# Designing a nanobody against a Carnobacteriaceae HTH cro/C1-type domain-containing protein

Target, an HTH cro/C1-type domain-containing protein: MCELANMRKAIGYTQTDMAKEFGISLQAYYRKEKGYTPFTDSEKVIFKNLVIKVFPSATIDSIFFAENAKKYKEV

Starting nanobody, numbered sequentially: QVQLVESGGGLVQAGGSLRLSCAASGYTSSISNIGWFRQAPGKEREGVAAMTDDGSATLYADSVKGRFTISRDKGKNTVYLQMDSLKPEDTATYYCAAMLYSNRRRLFDQWGQGTQVTVSS

In silico complex, binder last:
């Protein structure tokens, strides 16, 4: 449902494909994409490197932080 | 096996609109994702917009968000790019491209011939 899932699908990757890229289990990747556990810094770099093959101007900020900046903030 | 044909390019003044069409034919059930790319002379080719086969997910380059809309007519095997508020920097050859389900490298490797879009000031 989230924007990360839309990005992944739009560049042609399944969750299984992403888990392989990250070197983690499918279940672990699923939990990260759903927001139950965080992405590591290295996983964010991996994700970004896949996106830039299609959209060269994408950045970690545009992928993970532009709309999500307020999601980190505790109220 | 899959043929992609772009149409709708042309010359338009800045601020204007164009609608590009991409007609897919042949073994179209093999297409997993489809998108629009552009390349200006001397620049690297860049993705403009991409979508899944069923249209459930879309992605846009930051430079075109809010101005361009990718859409599809599944019954006609046609994908569109509506381009509004055009700028001179949008001048490029625009290509329709597809990724096939069989492509293990997750690459857009099916390409149309391209259509020229020129935006004059």
């Amino acid at each position: 449902m989230c924007e990360l899932a839309n990005m992944r699908k739009a560049i042609g990757y399944t969750q299984t494909d992403m888990a392989k890229e990250f070197g983690i289990s499918l279940q672990a990747y699923y939990r990260k994409e759903k927001g139950y556990t965080p992405f590591t810094d290295s996983e964010k770099v991996i994700f970004k490197n896949l996106v830039i093959k299609v959209f060269p101007s994408a950045t970690i900020d545009s992928i993970f932080f532009a709309e999500n900046a307020k999601k980190y903030k505790e109220v | 096996q899959v043929q992609l044909v772009e149409s709708g390019g042309g010359l338009v003044q800045a601020g204007g609109s164009l609608r590009l069409s991409c007609a897919a034919s042949g073994y179209t059930s093999s297409i997993s994702n489809i998108g629009w790319f552009r390349q200006a002379p001397g620049k690297e080719r860049e993705g403009v917009a991409a979508m899944t086969d069923d249209g459930s997910a879309t992605l846009y380059a930051d430079s075109v968000k809010g101005r361009f809309t990718i859409s599809r007519d599944k019954g006609k095997n046609t994908v569109y790019l509506q381009m509004d508020s055009l700028k001179p920097e949008d001048t490029a050859t625009y290509y329709c491209a597809a990724m096939l389900y069989s492509n293990r490298r997750r690459l857009f490797d099916q390409w149309g011939q391209g259509t020229q879009v020129t935006v004059s000031s």

No experiment stands behind these structures or binding outcomes; all are predictions.

## M99V

The first candidate shortens Met99, a CDR3 residue resting against the target's Gly12. M99V is expected to strengthen the complex, and it becomes the parent sequence. Valine makes no lasting contact, but the binder's Arg106 now lies against the target's Gly12 and Asp17, which may explain the gain.

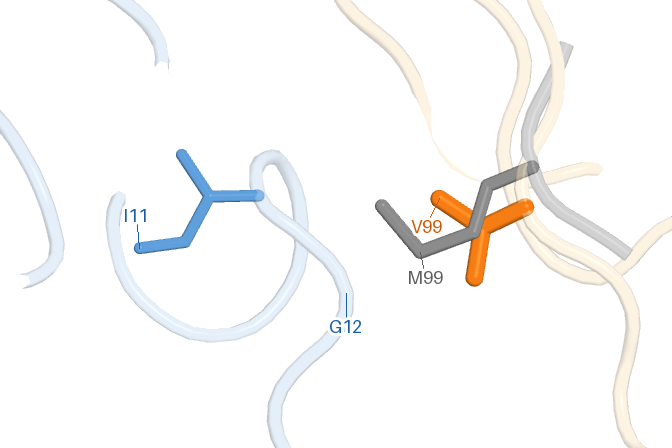
M99V beside target Ile11 and Gly12, with the old side chain gray, the new one orange and target residues blue. Here and below, any dashes link polar atoms that lie close in one sampled model; the text counts only contacts that most of the models share.

## R106K

Arg106 lies along the target's Gly12, Tyr13 and Asp17, hydrogen-bonding to the Gly12 backbone and forming a salt bridge with Asp17. R106K weakens predicted binding and is dropped. Lysine keeps the salt bridge and Tyr13 but loses Gly12, suggesting that arginine's broader guanidinium group helps when it can reach that backbone.

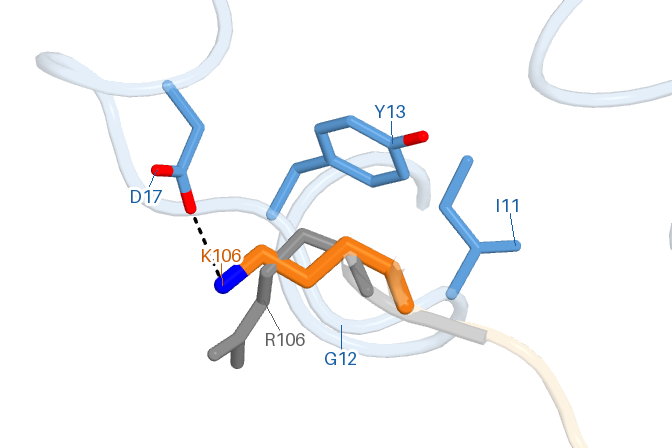
R106K with target Ile11, Gly12, Tyr13 and Asp17.

## M51L/L59Y

In CDR2, Met51 grazes the target's Ala10, while Leu59 sits against Met7, Ala10 and Phe55. Our model estimates that M51L/L59Y greatly diminishes binding. No reliable pose emerges. Tyrosine may be too bulky for that hydrophobic patch, though the two edits cannot be separated.

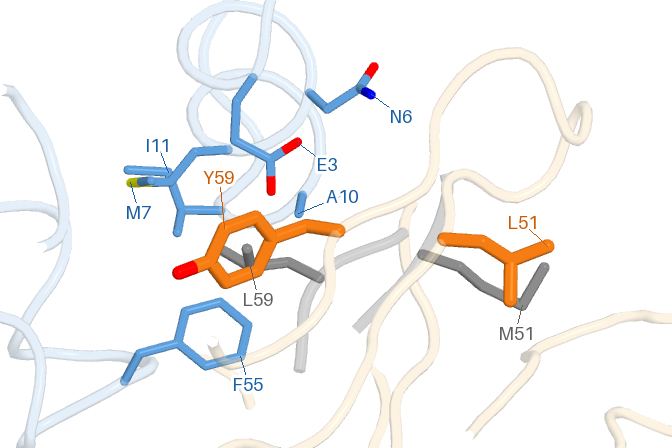
M51L/L59Y near target Met7, Ala10 and Phe55.

## N33F/T58F

Asn33 in CDR1 hydrogen-bonds to the backbone of the target's Lys9 and Ala10, and the backbone of Thr58 in CDR2 bonds to the target's Asn6. Should the binder carry N33F/T58F, its predicted affinity falls sharply. The placement becomes uncertain, perhaps partly because phenylalanine cannot replace the amide's hydrogen bonding.

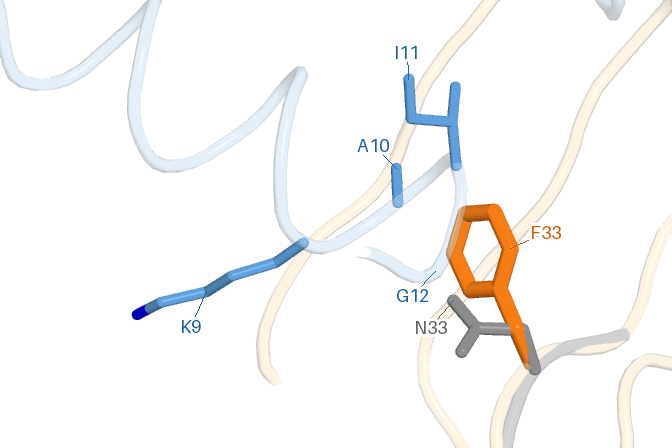
N33F laid onto the earlier pose, near target Lys9 and Ala10.

## R105N/F108A

In CDR3, Arg105 brushes the target's Tyr13 and Phe108 leans on its Val54. Owing to R105N/F108A, the modelled complex weakens greatly, with no dependable docking. Removing the ring plausibly uncovers a hydrophobic surface, but Arg105 may also matter.

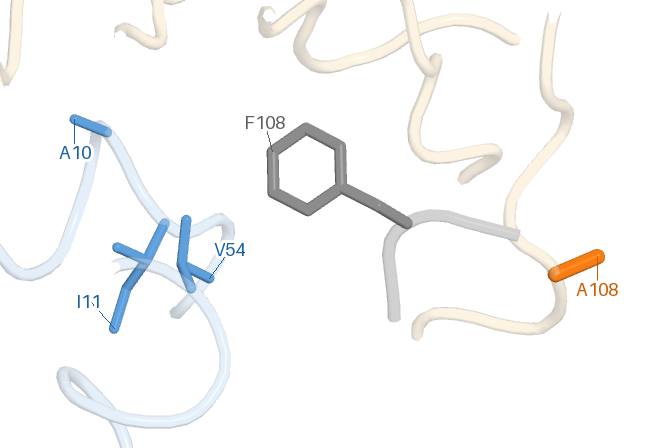
F108A laid onto the earlier pose, with target Ala10, Ile11 and Val54.

## T58A/R106K

This candidate changes Thr58, backbone-bonded to the target's Asn6, and Arg106, which engages its Gly12, Tyr13 and Asp17. T58A/R106K is expected to weaken the complex severely. The model cannot place the binder reliably. Since R106K alone costs less, T58A seems to add harm, possibly by changing the local backbone shape.

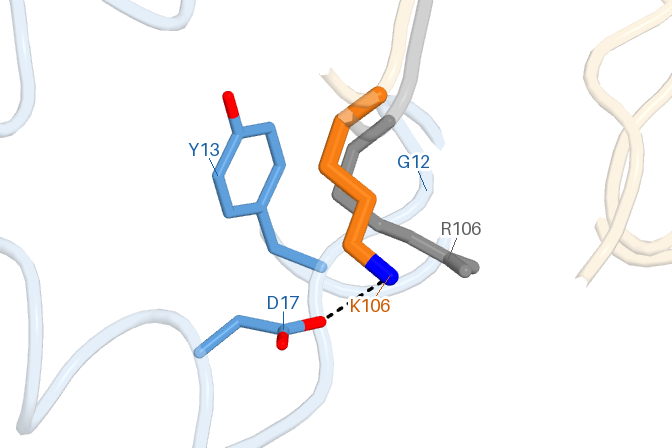
R106K beside target Gly12, Tyr13 and Asp17.

## I34L

Ile34 in CDR1 has no persistent contact with the target. I34L improves predicted binding and joins M99V in the parent sequence. Leucine makes no contact either, but the target's Ala10 now meets the binder's Ala57 instead of Leu59. The effect is probably indirect, through repacking within the nanobody.

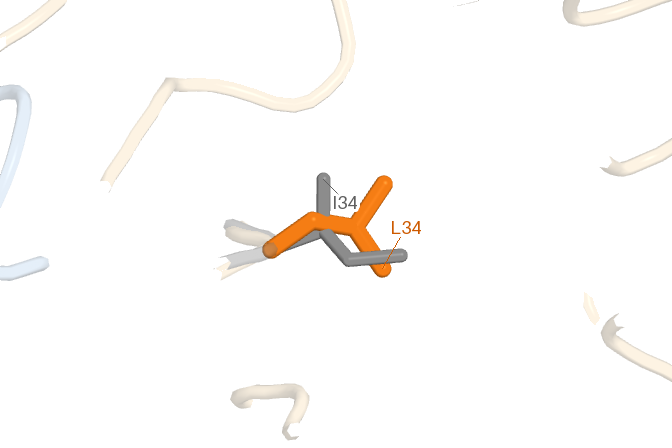
I34L, with no target residue close enough to draw.

## N103S/R106K

Asn103 in CDR3 has no steady partner. Arg106 now touches the target's Tyr13 and pairs with Asp17, without its earlier bond to Gly12. Our model estimates that N103S/R106K leaves binding about the same, so the parent sequence stays. Ser103 also lacks a partner, and lysine reproduces arginine's contacts. With no Gly12 bond to lose, a positive charge may suffice.

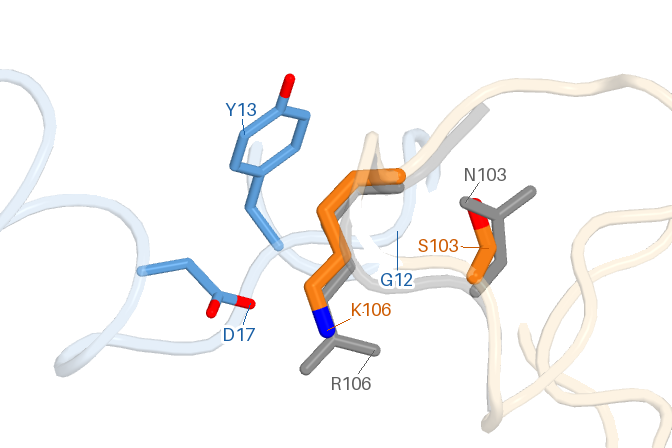
N103S/R106K with target Gly12, Tyr13 and Asp17.

## A57L/L59M

The binder's Ala57 nestles against the target's Asn6, Lys9 and Ala10, and Leu59 against Met7 and Phe55. Should the binder carry A57L/L59M, its expected affinity drops steeply. No convincing pose remains. Leucine may crowd the target helix, or flexible methionine may fit less snugly at 59.

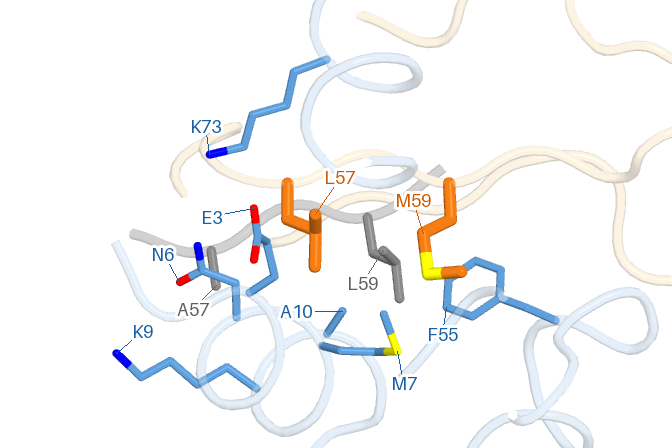
A57L/L59M near target Asn6, Met7, Lys9, Ala10 and Phe55.

## M51F/A57S

Met51 only skims the target's Ala10, whereas Ala57 sits close against Asn6, Lys9 and Ala10. Owing to M51F/A57S, the computed complex becomes much weaker, and its arrangement is uncertain. A rigid ring at 51 could distort CDR2, or a hydroxyl at 57 could suit that close fit poorly.

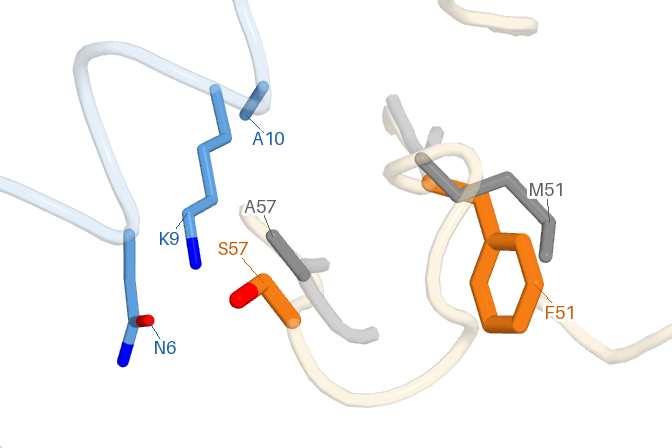
M51F/A57S with target Asn6, Lys9 and Ala10.

## N33L

Here Asn33, partner to the backbone of the target's Lys9 and Ala10, changes alone. N33L is expected to weaken the complex greatly. No trustworthy pose is found. Leucine is similar in size but nonpolar, which points to the amide's hydrogen bonding at the end of the target helix as the important feature.

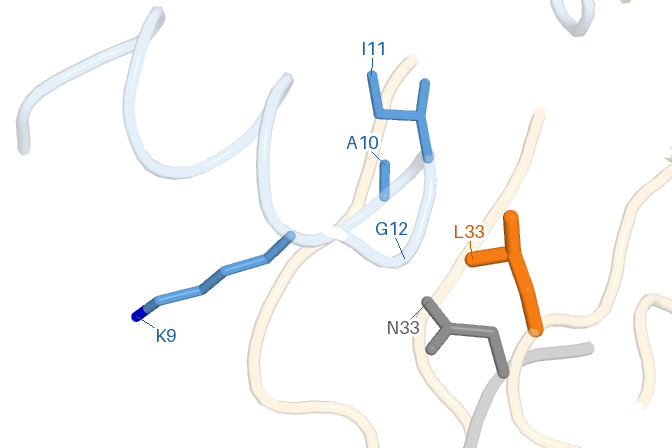
N33L beside target Lys9, Ala10, Ile11 and Gly12.

## A50K/S56G

In CDR2, Ala50 contacts the target's Phe55 and Ser56 lightly touches its Asn6. A50K/S56G sharply weakens predicted binding, leaving the docking unresolved. A long, charged lysine probably fits badly beside the aromatic ring, although glycine could also loosen the loop.

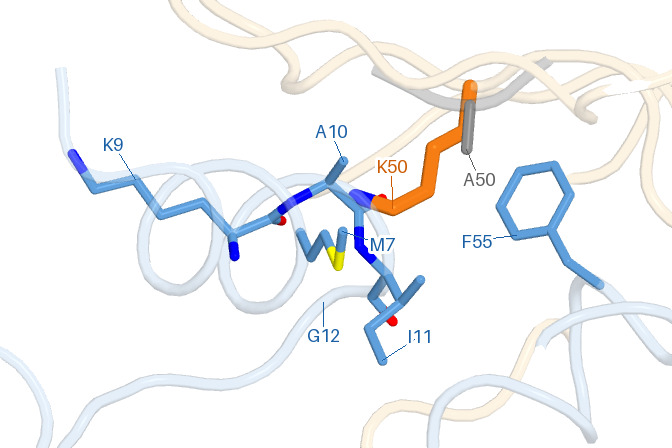
A50K laid onto the earlier pose, near target Met7, Ala10 and Phe55.

## V99L/L100G

Neither Val99 nor Leu100 in CDR3 holds a steady target contact. Our model estimates that V99L/L100G diminishes binding greatly. Leu99 grazes the target's Ile11 and Gly12, while Gly100 has no partner. The target's Ala10 shifts from the binder's Ala57 back to Leu59, and Ala50 loses the target's Phe55. These small shifts hardly explain the drop; glycine may destabilize CDR3.

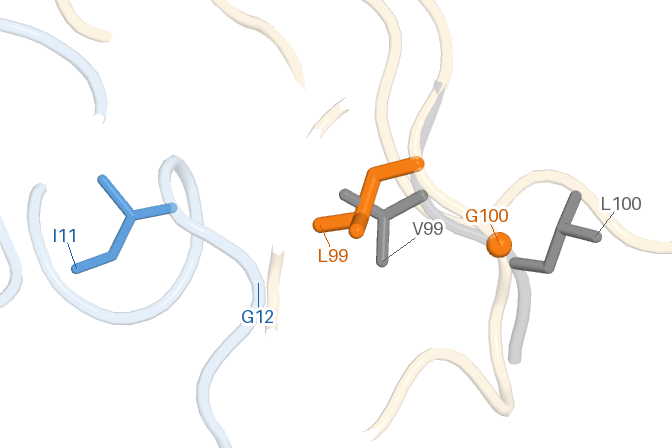
V99L/L100G with target Ile11 and Gly12.

## N33E/S56Q

This candidate alters Asn33, bonded to the backbone of the target's Lys9 and Ala10, and Ser56, at the fringe of its Asn6. Should the binder carry N33E/S56Q, its predicted affinity falls a long way. The pose is again unreliable. Glutamate, like phenylalanine and leucine, has no side-chain donor for backbone carbonyls, though Gln56 may share the blame.

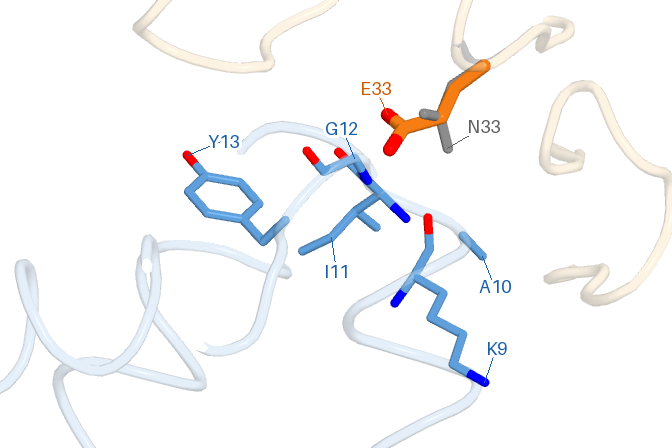
N33E laid onto the earlier pose, near target Lys9 and Ala10.

## D53I/R106K

Asp53 in CDR2 has no regular target partner, while Arg106 meets the target's Tyr13 and Asp17. Owing to D53I/R106K, the modelled complex strengthens, and both edits enter the parent sequence. Lysine preserves those contacts and the salt bridge, Ile53 makes none, and Ala50 loses the target's Phe55. The near-neutral N103S/R106K result hints that D53I helps, but the contacts do not show how.

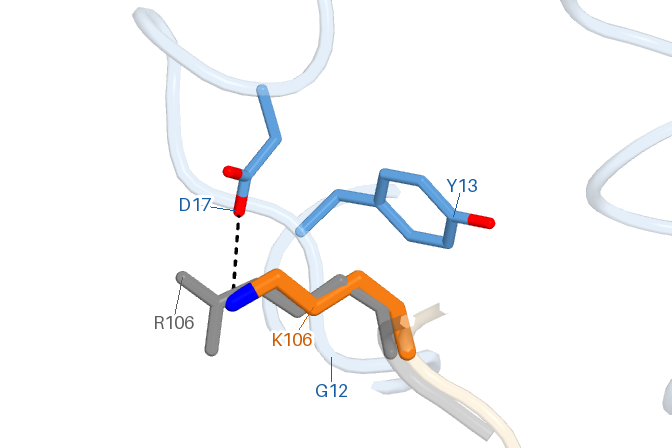
R106K next to target Gly12, Tyr13 and Asp17.

## M51K/V99M

Met51 just reaches the target's Ala10, and Val99 has no lasting contact. M51K/V99M is expected to strengthen the complex, and both edits are kept. Lys51 still only grazes Ala10, the restored Met99 rests against the target's Gly12, and Ala50 regains Phe55. Neither edit is isolated, but since valine was favored earlier, the preference at 99 may depend on the surrounding sequence.

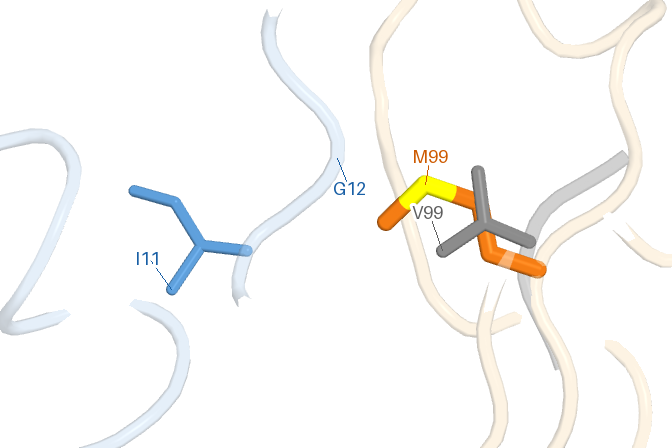
V99M beside target Ile11 and Gly12.

## What the target wants from a binder

The best design carries I34L/M51K/D53I/R106K, with Met99 as at the start. It has a confidently modelled interface and is predicted to bind far better than the starting nanobody.

Final sequence: QVQLVESGGGLVQAGGSLRLSCAASGYTSSISNLGWFRQAPGKEREGVAAKTIDGSATLYADSVKGRFTISRDKGKNTVYLQMDSLKPEDTATYYCAAMLYSNRRKLFDQWGQGTQVTVSS

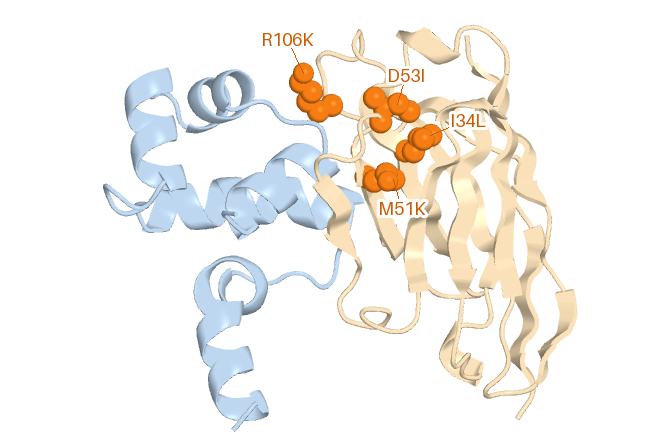
The final complex, with the target pale blue, the binder pale orange and side chains that differ from the start as orange spheres.

The predictions most clearly favor the binder's Asn33, hydrogen-bonding to the backbone of the target's Lys9 and Ala10. In CDR2 they favor small Ala57 against that same helix, Thr58 by the target's Asn6, and nonpolar Ala50 and Leu59 against its Phe55, although this evidence comes from paired edits.

In CDR3, the models favor aromatic Phe108 on the target's Val54 and a positive residue at 106 for its Asp17. Arginine appears preferable when it reaches the target's Gly12; otherwise lysine serves. Position 99 takes methionine or valine, depending on context. The binder's Arg104 ends up near the target's Lys20, a possible repulsion left untested.

The framework contributes too, though no edit probes these contacts: the binder's Phe37 and Gly47 backbone meet the target's Val54, Glu44 and Glu46 its Pro56, and Ala61 its Phe55.

Overall, the predictions favor preserving these contacts while varying peripheral positions such as 34, 51 and 53. They argue against replacing Asn33 and, more tentatively, against extra bulk at 50, 57 or 59, glycine at 100, or losing the ring at 108.